# Reshaping an antibody against a Bacillota transcriptional regulator

A tyrosine at the end of a helix marks this site on a putative transcriptional regulator from Bacillota. Around it lie alanines, leucines and phenylalanines, bordered by arginines, a lysine and a loop aspartate. The binder was an antibody Fv. All structures and binding outcomes here came from a structure prediction model, and none was measured in an assay.

Target: MTRHKRERFKQLRRAYGTQDKVGAAVGVTGTMIRYIENGNATPSGKLMLKLSFLFDTPVNELFPDVEMEAQSEAVLDALR

Starting antibody: VH: QVQLVQSGAEVKKPGSSVKVSCKASGYTLRGYLFNWVRQAPGQGLEWMGRVLFFFGWTDYAEKFKKRVTITADKSTSTAYMELSSLRSEDTAVYYCARLTNTPILRFYWGQGTLVTVSS VL: EIVLTQSPDFQSVTPKEKVTITCSANSAVEFFYWYQQKPDQSPKLWVHGANKLDSGVPSRFSGSGSGTDFTLTINSLEAEDAATYYCHHFDGDTSTFGGGTKVEIK

Predicted complex (target, then binder):
């Protein structure tokens, strides 16, 4: 599976506001929102929860790439 | 599901103000984008403005920005719309609407509040 | 500023006949919806994503279009379909409605 830009996040972000406005709502810059929605940065756990709360959307829908990485690591740990 | 319950109908005189409330009920209230829309009798829907619940960020339609104030009270899960300098043309049903993504990206609407401005 | 132009303003249509309602945007829009509204009621979501019927909407309705030009069709009008239909666009900057199309049974 190719890791893509976070298309669902970007769609929700466009429905809610500009990168600058969404950034201000969760305490980061618009540049950070741009990095996050394009897959170039992964937010801290707290910031993920703020974004999930803001968009009324589960973290796994906003950050499916992070969920897949965590699941893969858990399977590898179990096989040890 | 989240339900939106608006305050009751009001009769106002020209030149006064009205403040309509919209209470969101439900567990785990999240930061929400609330919109206010009005509809004069026999007329179409007209967007007035919005508030982002947790930061008080607002955005107003140009037509209303000098007379409308939209606020939110996080402790009561209630959004408010206040319209000042009322005229007979402001007689309308005022709706609140909340943007959500559960399961689709859409608005949920309150029941509407009739405001009558009688001279 | 996005402007949605709905046509026609009003239709009186014989039962079982086709109804076509159009909505044109002055520039491309991403988030597009149709609402049905009956007197003394809040608007009800009817079509989302331009072409997906909301739960409980009869299959005689269909939505189509993308970008700037959108259509709502009722392929065989029933009495309960008499209502006013609105198109709606929103994004992080704006929210705007078409002027509405009132559909009556002839």

Numbering runs sequentially along each chain. Antibody residues are labelled heavy-chain or light-chain, and all others belong to the target. Each mutant was built on the current lead, initially the starting antibody, and compared with it.

## Heavy-chain L29Q and G31P

Heavy-chain L29Q and G31P were together predicted to be helpful, and this mutant became the current lead. In CDR-H1, heavy-chain Gly31 had made a backbone hydrogen bond to the target's Phe53. Proline gave that up and rested against Phe53 and Leu54, plausibly a good trade on so hydrophobic a patch. Heavy-chain residue 29 only grazed Phe53 in either form.

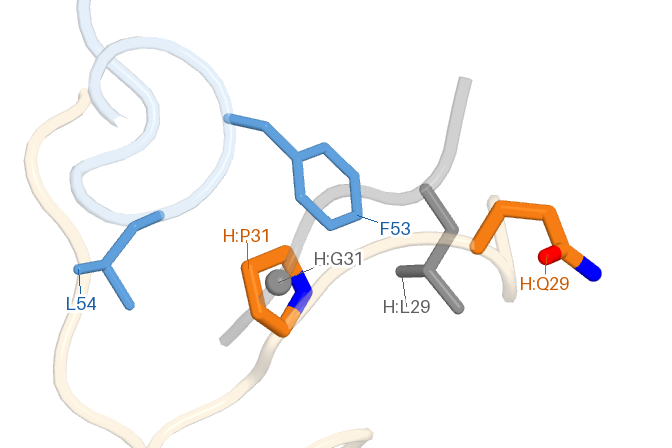
Heavy-chain G31P and L29Q beside the target's Phe53 and Leu54, with old side chains gray, new ones orange and target residues blue. In every panel, a dashed line is a polar contact in that particular model; the text goes by what most predictions agree on, which may be fewer bonds.

## Heavy-chain L33I and L99N

With heavy-chain L33I and L99N, the antibody was predicted to bind worse. Both leucines had leaned on the target's Tyr16. The isoleucine still did, but the asparagine found no steady partner, and heavy-chain Asn101 lost its contacts with Arg8 and Leu12. A polar amide may have covered the tyrosine ring poorly.

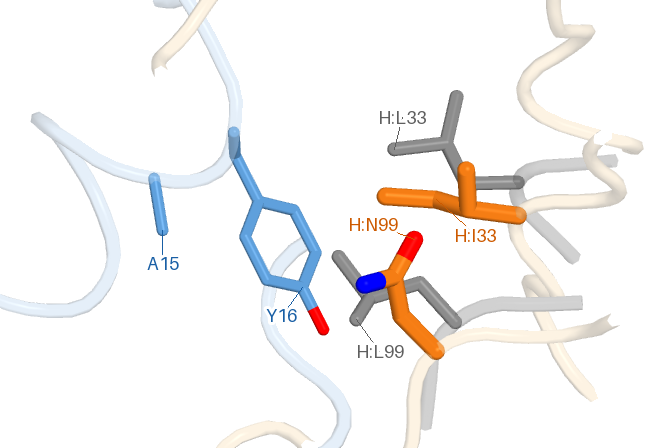
Heavy-chain L33I and L99N near the target's Ala15 and Tyr16.

## Heavy-chain W57M and T102S, light-chain D93E

The mutant combining heavy-chain W57M and T102S with light-chain D93E was predicted to bind better and took over as the current lead. In CDR-H2, the tryptophan had lain against the target's Lys21, whereas methionine also reached Ala25, perhaps because a flexible chain follows the helix surface more closely. The longer light-chain Glu93 settled against Thr18, while heavy-chain Ser102 had no steady contact. The credit could not be divided.

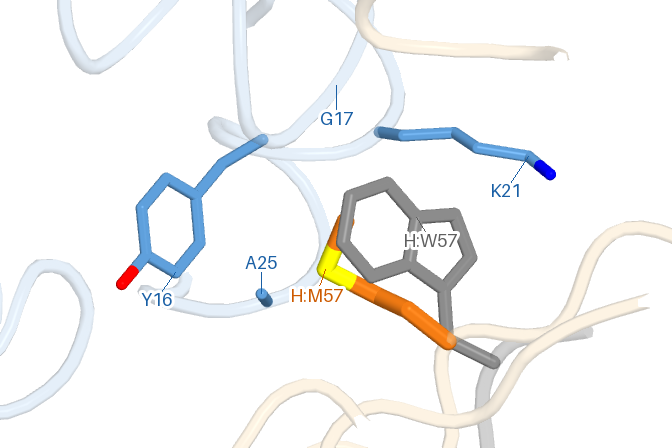
Heavy-chain W57M with the target's Tyr16, Gly17, Lys21 and Ala25.

## Heavy-chain Q29L and I104D, light-chain G92S

Heavy-chain Q29L and I104D plus light-chain G92S were predicted to be harmless but no help, and were not kept. Light-chain Ser92 preserved the glycine's backbone hydrogen bond to the target's Arg14 and added packing against Arg14, Gly17 and Thr18. Neither heavy-chain position made much contact, but heavy-chain Asn101 slipped off Leu12, possibly offsetting a gain.

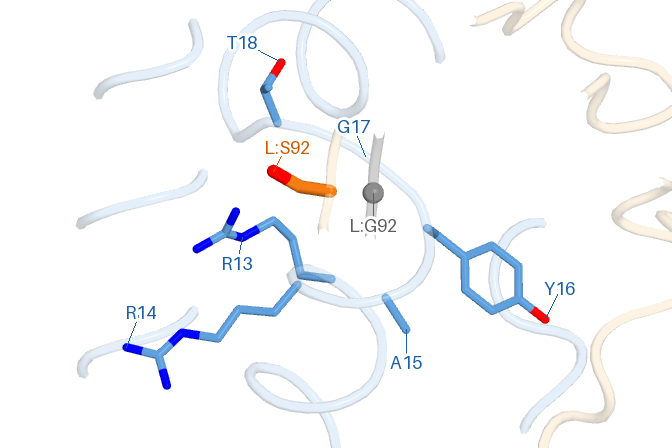
Light-chain G92S beside the target's Arg13 through Thr18.

## Heavy-chain L99Y and N101Y

Two CDR-H3 tyrosines, heavy-chain L99Y and N101Y, gave a mutant predicted to bind far worse. Heavy-chain Asn101 had hydrogen-bonded to the target's Arg8 and Thr57. Its replacement still met Leu12 and bonded to Arg8 through its backbone, but lost Thr57, and heavy-chain Tyr99 merely brushed Ala15. The rings may have been too bulky here.

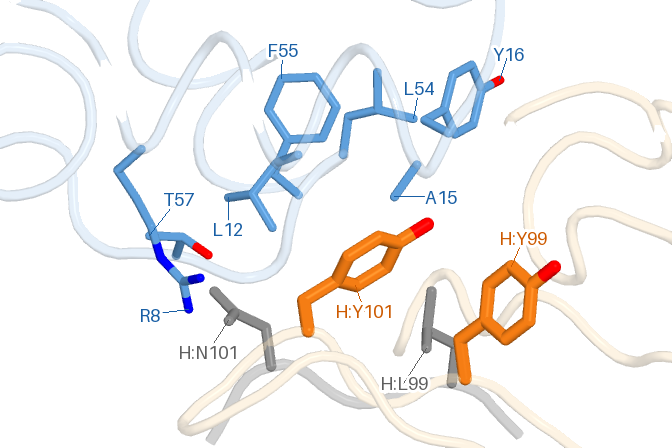
Heavy-chain N101Y and L99Y among the target's Arg8, Leu12, Ala15, Tyr16 and Thr57.

## Heavy-chain Q29R and P31L, light-chain D91W

Heavy-chain Q29R and P31L, made alongside light-chain D91W, were predicted to be very harmful. Heavy-chain Leu31 covered the target's Phe53 and Leu54 as proline had, and the other two positions stayed peripheral. The contacts did not explain the drop, though losing proline's rigidity may have contributed.

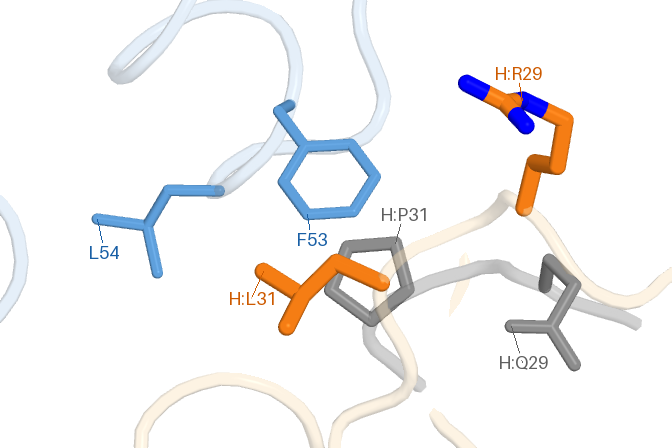
Heavy-chain P31L and Q29R next to the target's Phe53 and Leu54.

## Heavy-chain M57E, light-chain F31H

Pairing heavy-chain M57E with light-chain F31H left the antibody predicted to bind much worse. The glutamate lost the target's Ala25 and scarcely reached Lys21, despite their opposite charges. In CDR-L1, phenylalanine had spanned Gln11, Arg14 and Ala15, and histidine let go of Arg14 while gaining a hydrogen bond to the Gln11 backbone. Both spots seemed to prefer nonpolar cover.

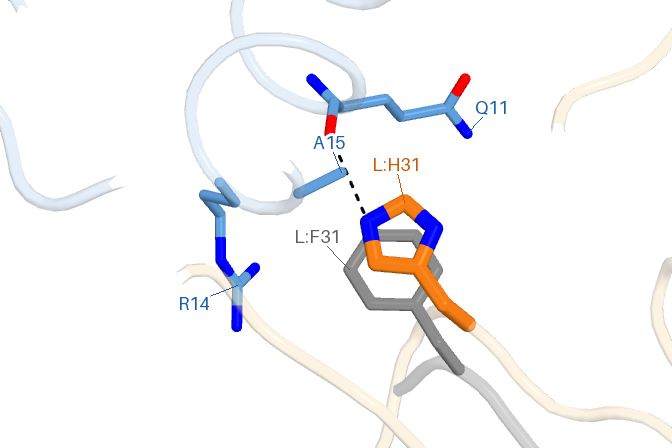
Light-chain F31H against the target's Gln11, Arg14 and Ala15.

## Heavy-chain R50M, light-chain F31S

Heavy-chain R50M with light-chain F31S was predicted to be strongly harmful. Methionine could not replace the arginine's hydrogen bond to the backbone of the target's Tyr16. Serine, probably too short to reach the helix, lost all of the phenylalanine's packing.

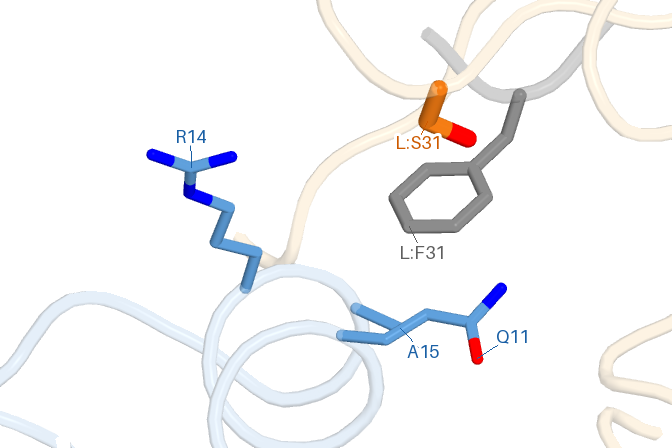
Light-chain F31S facing the target's Gln11, Arg14 and Ala15.

## Heavy-chain R50Y and N101D, light-chain G92D

The mutant carrying heavy-chain R50Y and N101D and light-chain G92D was predicted to bind far worse. It could not be placed reliably on the target, so its contacts were unknown. The original residues had all made hydrogen bonds, to Tyr16, to Arg8 and Thr57, and to Arg14, respectively. The new carboxylates may have been costly to bury.

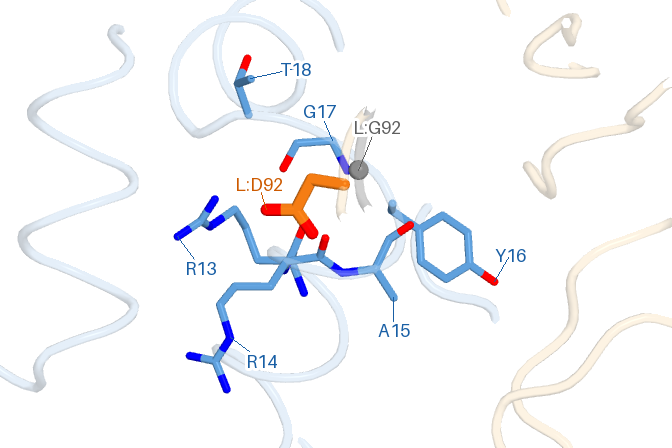
Light-chain G92D, overlaid on the earlier design's pose, beside the target's Arg13 through Thr18.

## Heavy-chain F54P, light-chain G92S and T94G

Heavy-chain F54P with light-chain G92S and T94G was predicted to bind better and became the current lead. In CDR-L3, the serine again nestled against the target's Arg14, Gly17 and Thr18. The proline surrendered the phenylalanine's contact with Phe53, but heavy-chain Arg30 now lay against that residue and hydrogen-bonded to its backbone. Heavy-chain Met57 gained Ala24, while heavy-chain Arg50 lost its bond to Tyr16. Neither the proline nor the glycine held the target steadily, so any benefit from them probably came through loop shape.

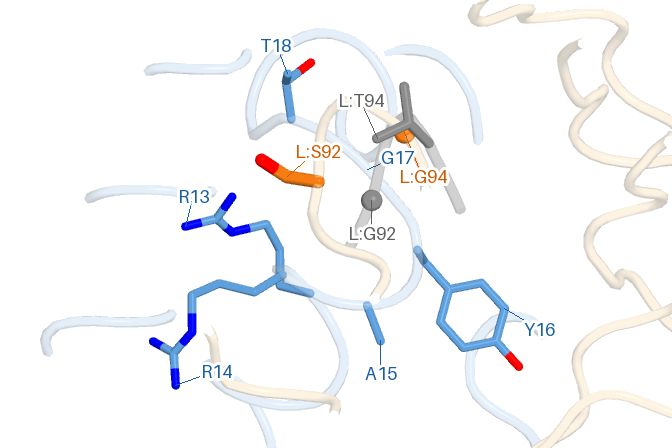
Light-chain G92S and T94G near the target's Arg13 through Thr18.

## Heavy-chain P31G and M57W, light-chain S92G

Three reversions, heavy-chain P31G and M57W and light-chain S92G, were predicted to be harmful. The glycines made backbone hydrogen bonds to the target's Phe53 and Arg14 but lost the side-chain packing, and tryptophan kept Ala24 without Lys21 or Ala25. Backbone bonds apparently did not make up for the lost surface.

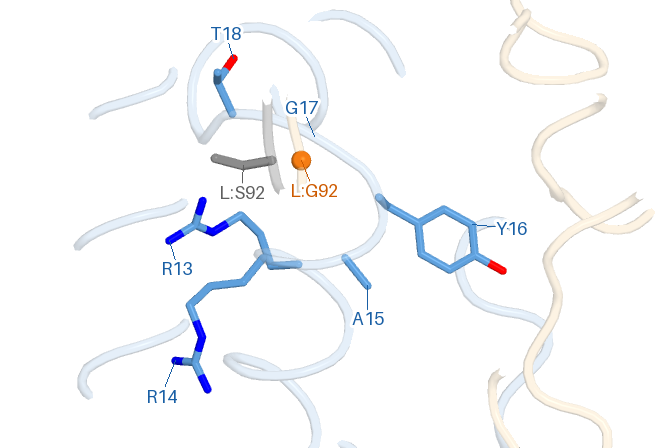
Light-chain S92G alongside the target's Arg13 through Thr18.

## Heavy-chain L99I, light-chain S92T

After heavy-chain L99I and light-chain S92T, the antibody was predicted to bind worse. Threonine retained the backbone bond to the target's Arg14 and the contacts with Gly17 and Thr18, but no longer packed against Arg14. The isoleucine just skimmed Tyr16, where leucine had skimmed Ala15. Branching close to the backbone may have fitted poorly at either position.

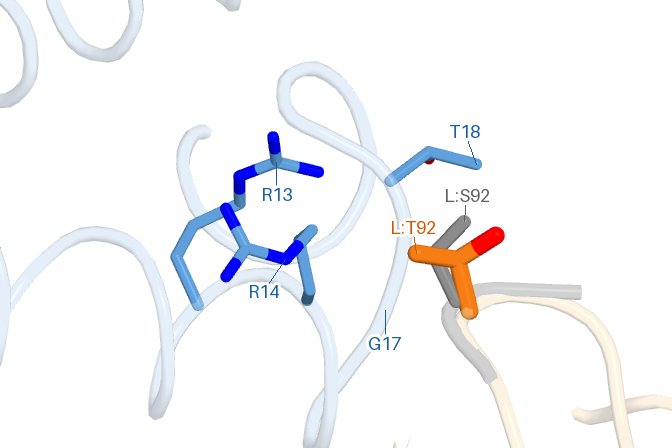
Light-chain S92T with the target's Arg13, Arg14, Gly17 and Thr18.

## Heavy-chain P54F and M57W, light-chain G94S

Heavy-chain P54F and M57W, together with light-chain G94S, were predicted to be harmful. The phenylalanine regained the target's Phe53, but heavy-chain Arg30 lost its hydrogen bond there, suggesting that the two competed. Tryptophan again missed Ala25, and the serine made no lasting contact.

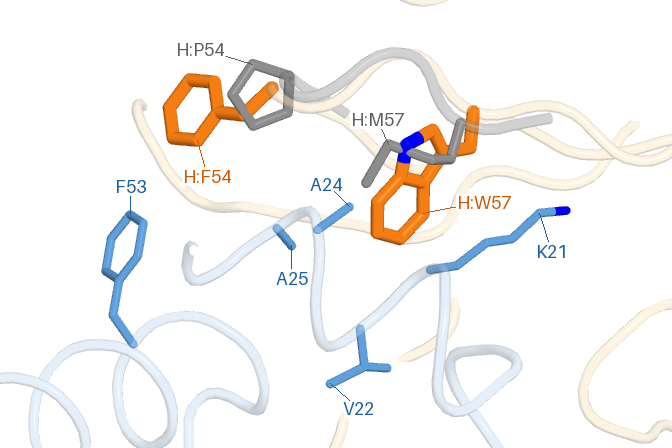
Heavy-chain M57W and P54F near the target's Lys21, Ala24, Ala25 and Phe53.

## Heavy-chain L52Q, F55Y and L105S

A mutant with heavy-chain L52Q, F55Y and L105S was predicted to bind much worse, and its position on the target was uncertain. The old side chains had covered the target's Leu54, Ala25, and Leu12 with Ala15, respectively. Making all three more polar likely weakened the hydrophobic center of the interface.

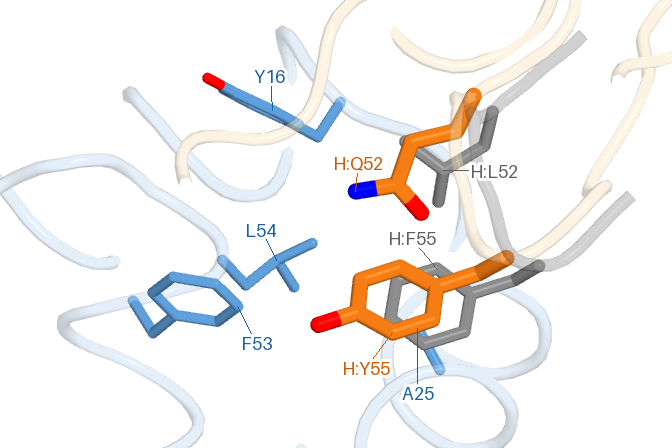
Heavy-chain F55Y and L52Q, overlaid on the earlier design's pose, with the target's Tyr16, Ala25, Phe53 and Leu54.

## Heavy-chain R50A, F55M and L105I

Heavy-chain R50A, F55M and L105I were predicted to be very harmful as a set. Methionine kept the target's Ala25, isoleucine added Gln11 to Leu12 and Ala15, and alanine gave up only light contacts around Tyr16. Such modest shifts did not account for the result, although removing the arginine may have left a cavity.

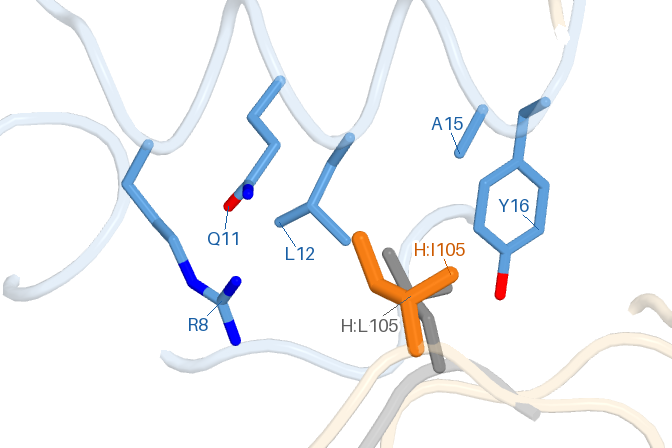
Heavy-chain L105I among the target's Arg8, Gln11, Leu12, Ala15 and Tyr16.

## Heavy-chain P31K and L52I, light-chain D91N

With heavy-chain P31K and L52I and light-chain D91N, the antibody was predicted to bind far worse. The lysine formed a salt bridge to the target's Asp56, but heavy-chain Arg30 lost its own, along with its hydrogen bond to Phe53. The new charge seemed simply to displace the old. The isoleucine loosened from Leu54, and light-chain residue 91 remained marginal.

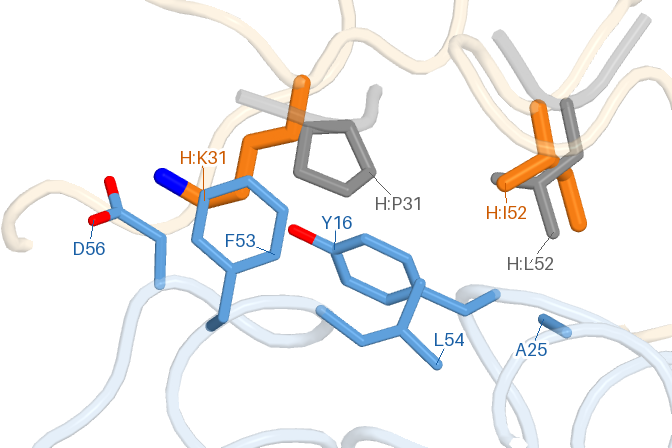
Heavy-chain P31K and L52I near the target's Tyr16, Phe53, Leu54 and Asp56.

## Heavy-chain R30S and L105S, light-chain F31R

Heavy-chain R30S and L105S with light-chain F31R were predicted to be severely harmful, and no dependable complex emerged. The serines removed the side chains that had paired with the target's Asp56 and covered Leu12 and Ala15. The new arginine would have faced Arg14, where repulsion was plausible.

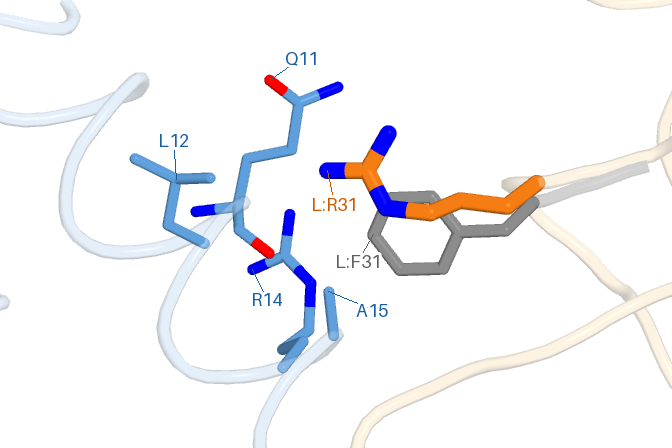
Light-chain F31R, overlaid on the earlier design's pose, facing the target's Gln11, Leu12, Arg14 and Ala15.

## The resulting antibody

The best design carried heavy-chain L29Q, G31P, F54P, W57M and T102S, and light-chain G92S, D93E and T94G. It was predicted to bind far better than the starting antibody, with a confidently modelled interface.

Final antibody: VH: QVQLVQSGAEVKKPGSSVKVSCKASGYTQRPYLFNWVRQAPGQGLEWMGRVLFPFGMTDYAEKFKKRVTITADKSTSTAYMELSSLRSEDTAVYYCARLTNSPILRFYWGQGTLVTVSS VL: EIVLTQSPDFQSVTPKEKVTITCSANSAVEFFYWYQQKPDQSPKLWVHGANKLDSGVPSRFSGSGSGTDFTLTINSLEAEDAATYYCHHFDSEGSTFGGGTKVEIK

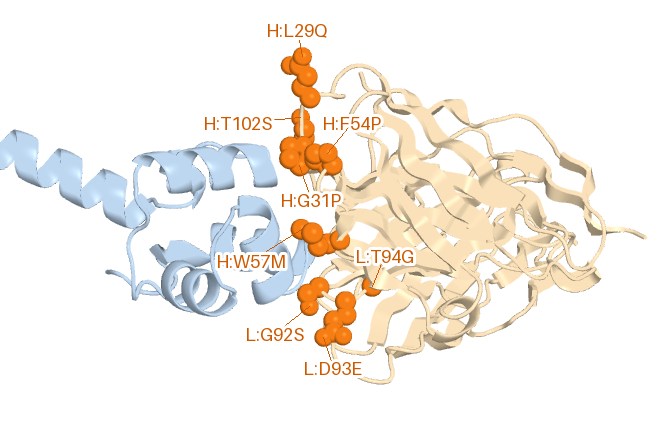
The whole final complex, with the target pale blue, the antibody pale orange and side chains that differ from the start as orange spheres.

## What this target wants

The predictions favored nonpolar cover over the target's helices: heavy-chain Leu33 on Tyr16, Pro31 on Phe53 and Leu54, Leu52 on Leu54, Phe55 on Ala25, Leu105 on Leu12 and Ala15, and a flexible Met57 along Lys21, Ala24 and Ala25. Light-chain Phe31 spanned Gln11, Arg14 and Ala15, with light-chain Phe90 also on Ala15.

At the rim, they favored matched polar partners. Heavy-chain Arg30 paired with Asp56, heavy-chain Asp59 with Lys21 and light-chain Glu30 with Arg14. Heavy-chain Asn101 bonded to Arg8 and Thr57, and a small, unbranched light-chain Ser92 fitted the turn from Arg14 to Thr18.

They disfavored polar replacements for the hydrophobic contacts, tyrosines at heavy-chain 99 and 101, a second positive charge competing for Asp56, and loss of heavy-chain Arg50. Since every mutant combined changes, these preferences are inferences from groups of changes rather than proven effects of single residues.